# A nanobody against a RelE/StbE family toxin

The binder covered a helical face and adjoining strands of a bacterial type II toxin-antitoxin mRNA interferase from the RelE/StbE family. This surface mixed hydrophobic side chains with many lysines and arginines.

Target: MEIVKTKSFVKDYRKLPDEIKRRTVKALRLFAENPHHPSLHTKKTKGEVLEGYGNVFEGRITRDYRFLFLVRRDTCFLLRCDKHDVFFK

Starting nanobody: QVQLVESGGGLVQAGGSLKVSCAASGRNFRFFIMAWFRQAPGKEREFVSGIDWFDTINYADSVKGRFTISRDNTKNTVSLQMDSLKPEDTAVYYCAAAKEYTSEPPLESKYDYWGQGTQVTVSS

Predicted structure:
Amino acid sequence: MEIVKTKSFVKDYRKLPDEIKRRTVKALRLFAENPHHPSLHTKKTKGEVLEGYGNVFEGRITRDYRFLFLVRRDTCFLLRCDKHDVFFK
Amino acid sequence: QVQLVESGGGLVQAGGSLKVSCAASGRNFRFFIMAWFRQAPGKEREFVSGIDWFDTINYADSVKGRFTISRDNTKNTVSLQMDSLKPEDTAVYYCAAAKEYTSEPPLESKYDYWGQGTQVTVSS
């Protein structure tokens, strides 16, 4: 599966604390090897978390941080990464 | 496992340009921090430039404005374009990769994989 970063994802990543950046890199490596790795808790988001996007998924970075993605064909597009509460109330 | 192979070294006159490249083989190479180090005869190996998957770039002060690092994730390569070369740039140039995030990319100890090096010689 090809993994593509978006400009919005890179912008979010750059604002993360260093410890969260470290956890994000670890999470993305696990995700690239197995998107269903148990520690990622990968699941489809409810409703329209990002305006204009259907079928957005989330993965766990830490207890309080998530990354959002979508999959088209064999390509995963990384959309956002931030605190859970930014996306889900 | 990751293997790194450098290429593009050679002899060039002062003021000239040269491009060195590093081909990486292995899985998930894209999330690694990739860096160039160099070692001149009788000197310690020193950091030259680094780039991560998120396009965070660092340069040693001695090469800023003259060297440009770039990364091609399609070809799994990282390249260093070296312009305005000086005799003091003469060294073996090593490609290195770190699989874990670090806020200190110049620290040699953070790098897990190393190439064999390519010689760059700048004549006066």

All structures were modelled, and every outcome was a prediction from the modelled interface, not a measurement. Numbering is sequential along each chain, not by an antibody scheme. Each candidate was made from, and compared with, the working design, the best so far.

## CDR3 and CDR2, from helix to strands

S103P, in CDR3, ranked far lower than the starting design. Serine had grazed target D18, whereas proline packed against it, and binder Y101 lost its hydrogen bond to D18. The rigid proline may have shifted the loop.

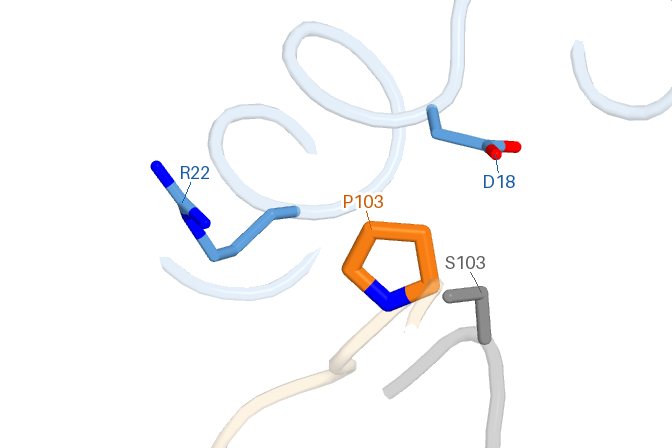
S103P near target D18 and R22, with the old side chain gray, the new one orange and target residues blue. Each close-up shows one of several predicted models, with close polar atoms joined by dashes; the text goes by what most predictions agree on, which may be fewer bonds.

W53F, in CDR2, left the ranking essentially unchanged and was not kept. Tryptophan had packed against target strand residues I3, V4, K5 and L78. Phenylalanine retained only K5, including the backbone hydrogen bond, so the larger ring's reach appeared dispensable here.

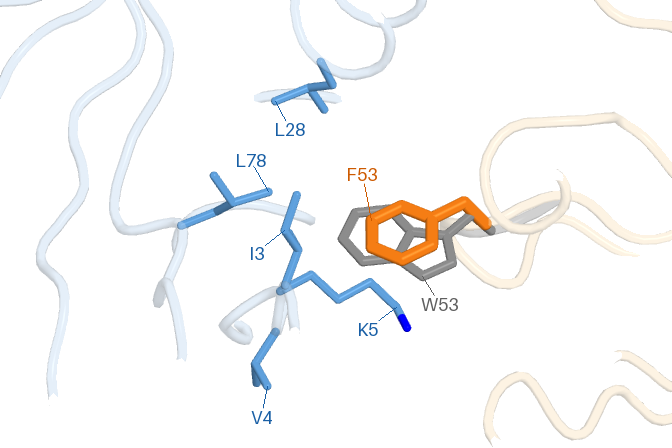
W53F with target I3, V4, K5 and L78.

## Paired positions across the CDRs

D55Y/Y101N, spanning CDR2 and CDR3, ranked far lower. Binder D55 had formed a salt bridge with target K5, while Y101 had hydrogen-bonded to D18 and packed against D18, K21 and R22. The candidate lacked a reliable pose, and either the lost charge or the lost ring could have been responsible.

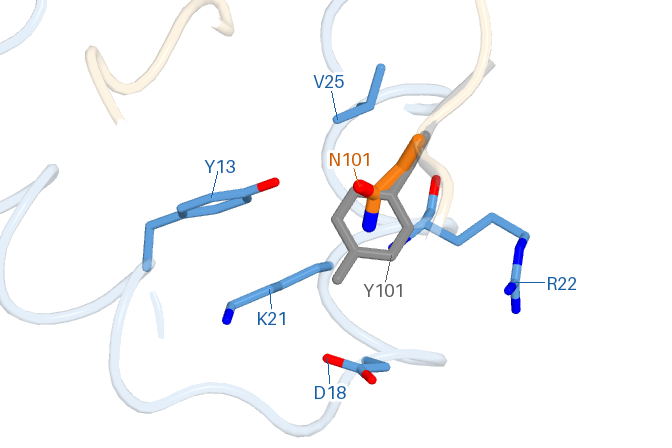
Y101N, overlaid on the earlier design's pose, with target D18, K21 and R22.

F31L/F54Y also ranked far lower. In CDR1, F31 had rested on target L28 and R29; in CDR2, F54 had packed against target F9, Y13 and L28. One site lost its ring and the other gained a polar hydroxyl, but no dependable pose emerged and the effects could not be separated.

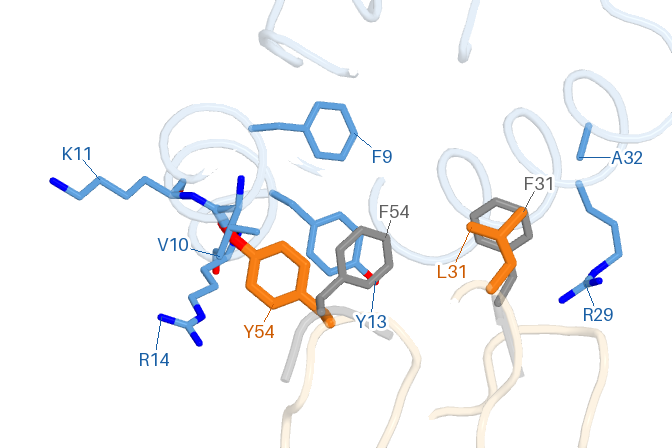
F31L/F54Y with target F9, Y13, R14 and R29.

## CDR1 at the rim

With N28T/R30K the ranking held about level, and the working design stayed. Threonine gave up the hydrogen bond from binder N28 to target E33, while lysine, like the arginine before it, only brushed target I3. That hydrogen bond seemed to contribute little.

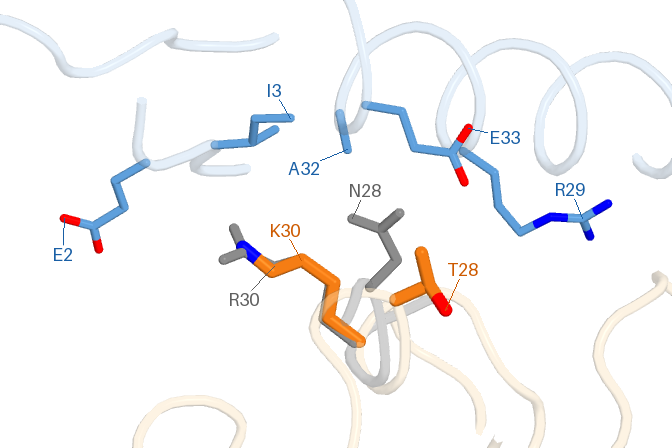
N28T/R30K with target E2, I3 and E33.

N28D ranked higher and became the working design. The hydrogen bond to target E33 again disappeared, and aspartate made only glancing contact with A32. A negative charge may have suited the basic surface, but no new contact explained the gain.

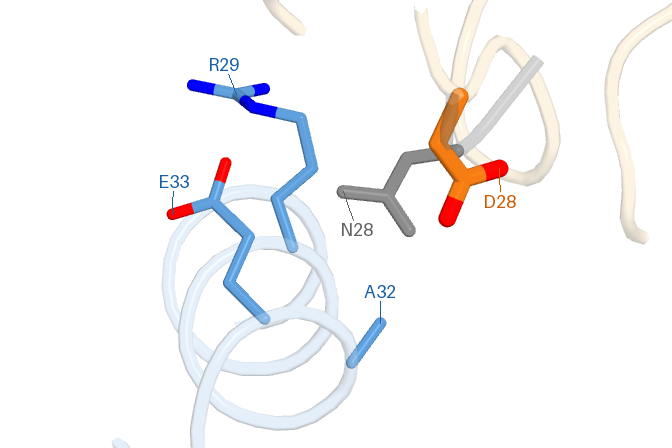
N28D with target R29, A32 and E33.

## Along CDR3

Y101I ranked far lower and could not be placed on the target with confidence. Isoleucine offered neither a hydroxyl for target D18 nor a flat ring to lie against K21 and R22, which suggested a need for one or both.

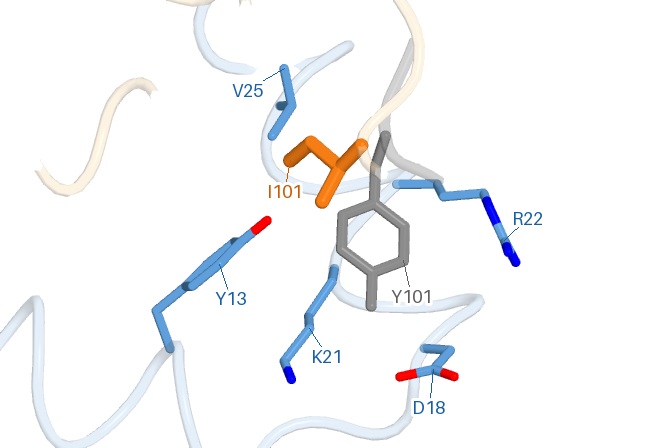
Y101I with target D18, K21 and R22.

S103P, now alongside N28D, again ranked far lower. As before, proline packed against target D18 while binder Y101 lost its hydrogen bond to that residue.

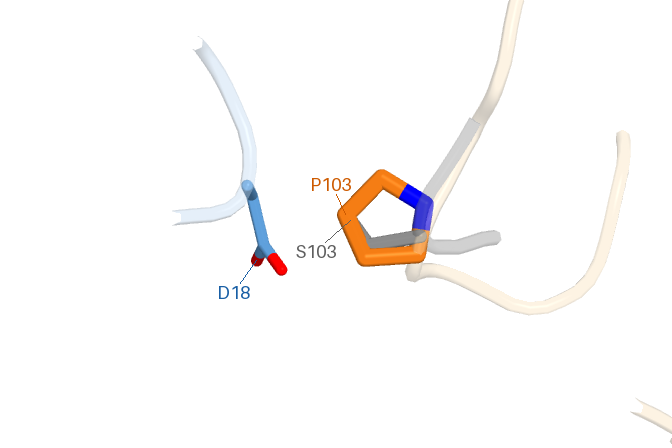
S103P beside target D18.

P106D/S109E ranked higher and joined N28D in the working design. Neither position contacted the target consistently, before or after. The added acids may have complemented the target's positive charge at a distance, or the loop's shape may have changed; neither mutation could be credited alone.

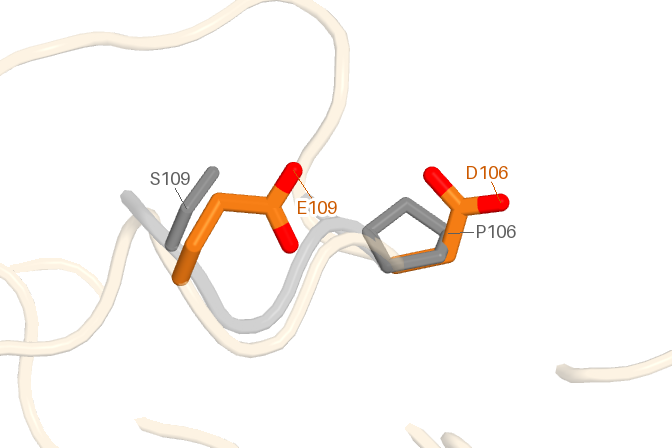
P106D/S109E, with no target residue close enough to draw.

## CDR2 between the helices

F54N produced a candidate that ranked far lower. Phenylalanine had packed against target F9, Y13 and L28 and made a backbone hydrogen bond to R14; the small, polar asparagine packed only against V10 and Y13. Binder W53 shifted from target I3 and L78 toward F9 and Y13, apparently without compensating.

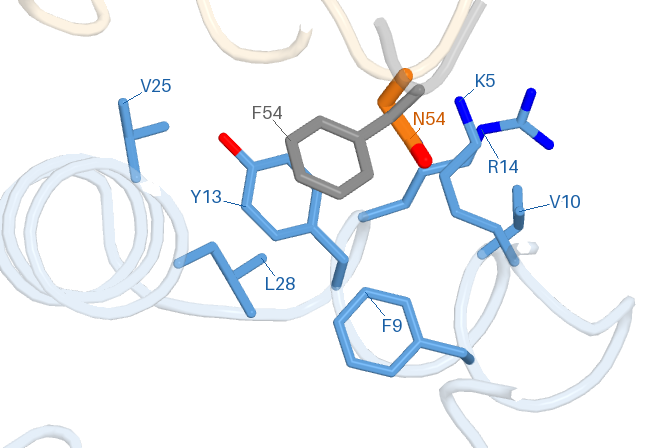
F54N with target F9, V10, Y13, R14 and L28.

F54L ranked lower, though by a smaller margin. Leucine touched target K5, V10 and Y13 but missed F9 and L28. Binder W53 again left I3 and L78, and the salt bridge from D55 to K5 broke, although CDR1 gained contacts, including a salt bridge from R27 to target E33. This site seemed to reward hydrophobicity, and an aromatic ring still more.

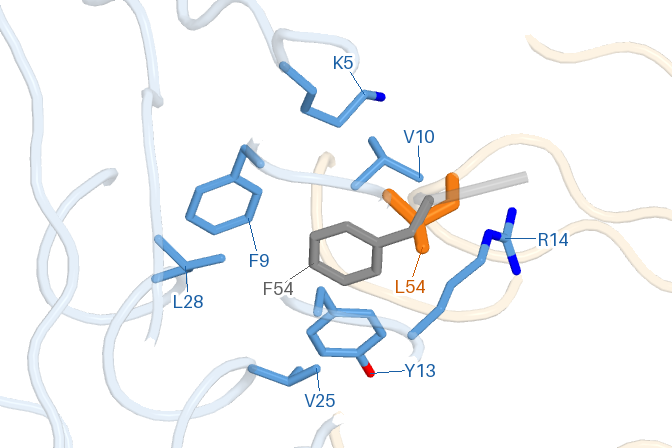
F54L with target K5, F9, V10, Y13 and L28.

## The base and middle of CDR3

A98L/S103P ranked higher and was carried forward. Position 98 had no persistent target contact as alanine or leucine, and binder F31 lost a contact with target I3. Proline again packed against target D18, but this time Y101 kept its hydrogen bond. L98 or the earlier P106D/S109E pair may have let the loop accommodate proline, though no candidate distinguished them.

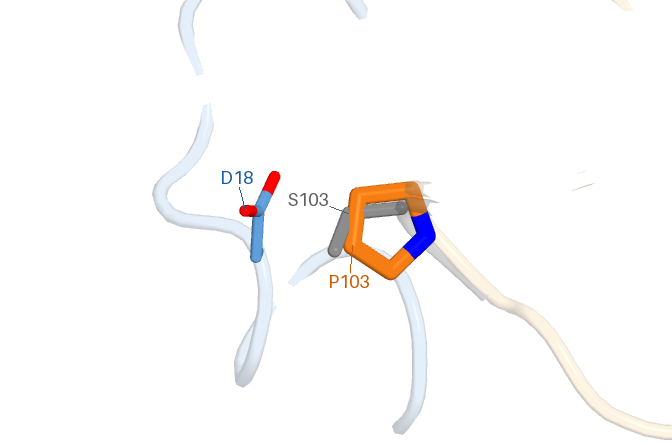
S103P next to target D18.

## The loops over the second helix and strands

F31Y/W53K ranked far lower. Binder F31 had packed against target L28 and R29, and W53 against the strands, but the candidate had no trustworthy pose. A lysine beside target K5 could have been repelled, though the added hydroxyl at position 31 might also have contributed.

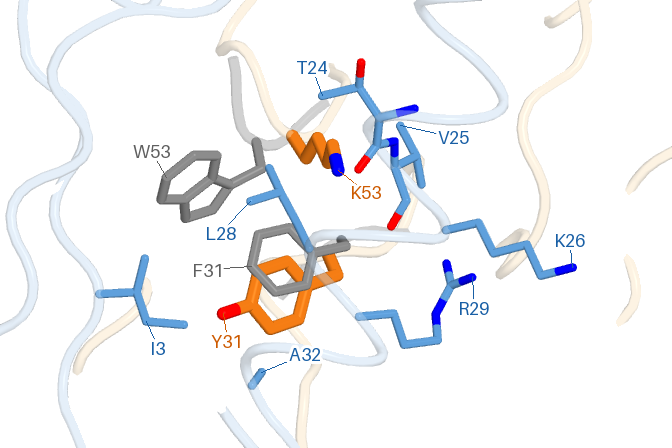
F31Y/W53K, overlaid on the earlier design's pose, with target I3, L28 and R29.

K99P/Y101K, in CDR3, likewise ranked far lower. Proline preserved the backbone hydrogen bond to target R29 but not the packing against it. Lysine at 101 touched only R22, losing D18 and K21, and binder F54 and P103 lost contact with target V25 and D18, respectively. This fitted a need for tyrosine at 101, although the proline's share was unknown.

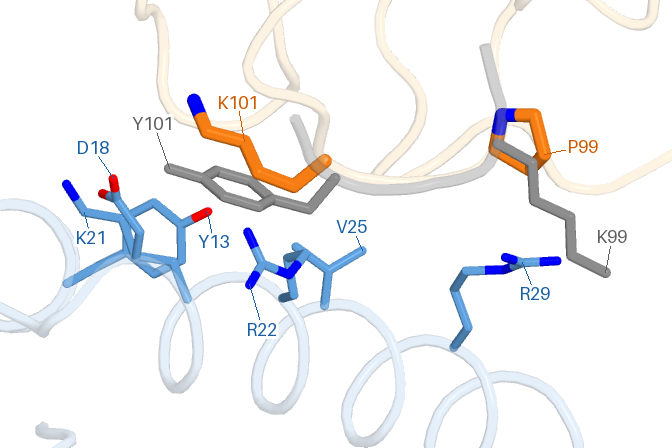
K99P/Y101K with target D18, K21, R22 and R29.

The CDR1 pair D28E/R30S ranked lower. Glutamate skimmed target R29 instead of A32, and serine lost the hydrogen bond that binder R30 had by then formed with the backbone of target M1. Binder F54 and P103 again lost V25 and D18. Since position 28 stayed acidic, the loss of arginine was a plausible but unproven cause.

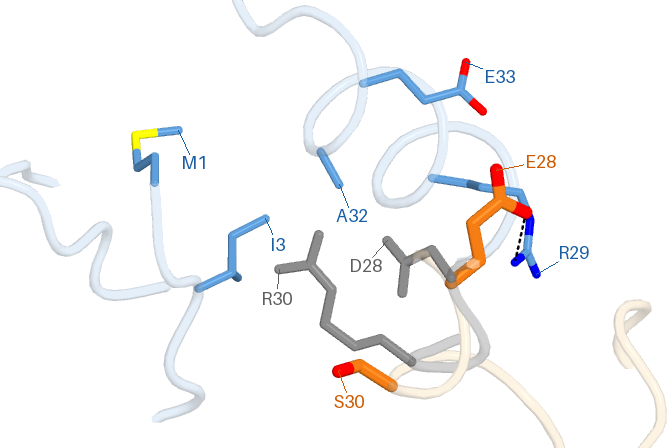
D28E/R30S with target M1, R29 and A32.

W53Y, in CDR2, ranked far lower. Tyrosine kept the backbone hydrogen bond to target K5 but packed against V25 instead of the strands. Binder F54 lost V25, while E100 gained a salt bridge to target R29 and CDR1 gained packing on I3. Because phenylalanine had been tolerated, the hydroxyl was a likelier problem than ring size, although the backgrounds differed.

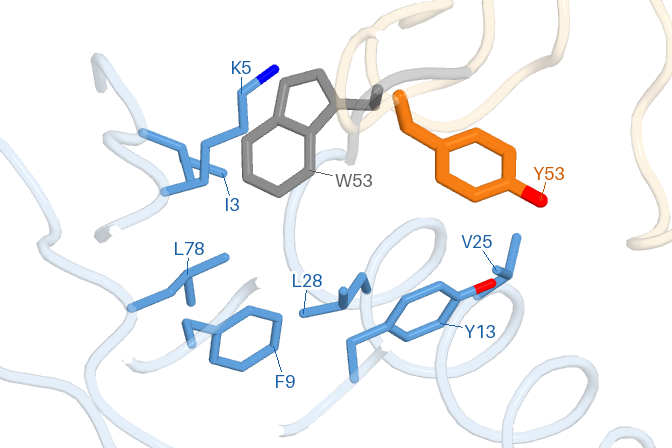
W53Y with target I3, K5, V25 and L78.

## The complete interface

The best design carried N28D/A98L/S103P/P106D/S109E. It ranked far higher than the start, and its interface was modelled with confidence.

Final nanobody: QVQLVESGGGLVQAGGSLKVSCAASGRDFRFFIMAWFRQAPGKEREFVSGIDWFDTINYADSVKGRFTISRDNTKNTVSLQMDSLKPEDTAVYYCAALKEYTPEPDLEEKYDYWGQGTQVTVSS

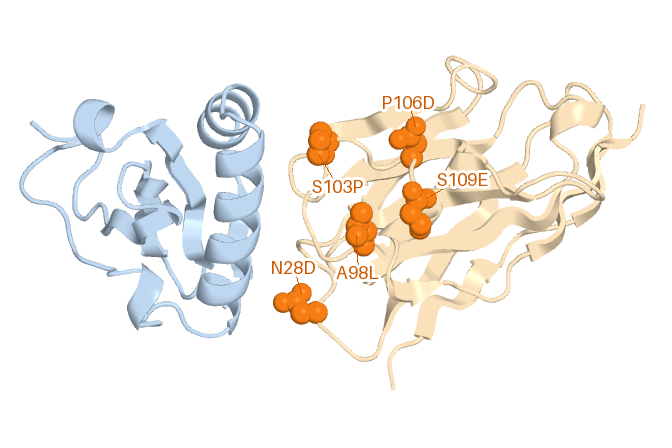
The final complex, with the target pale blue, the binder pale orange and side chains that differ from the start as orange spheres.

The predictions favored three aromatic anchors on the binder: F54 against target F9, Y13, V25 and L28; Y101 bonded to D18 and lying along K21 and R22; and tryptophan at 53 on the strands, where phenylalanine was tolerated in the starting design. Binder F31 and K99 on target R29, D55 paired with K5, and R30 reaching M1 supported these anchors, though none was mutated alone.

Away from this core, the predictions favored aspartate at binder position 28 and the acidic pair at 106 and 109. They disfavored non-aromatic replacements at 54 or 101 and tyrosine at 53. Proline at 103 was favored only in the company of L98, D106 and E109, where the hydrogen bond from binder Y101 to target D18 survived.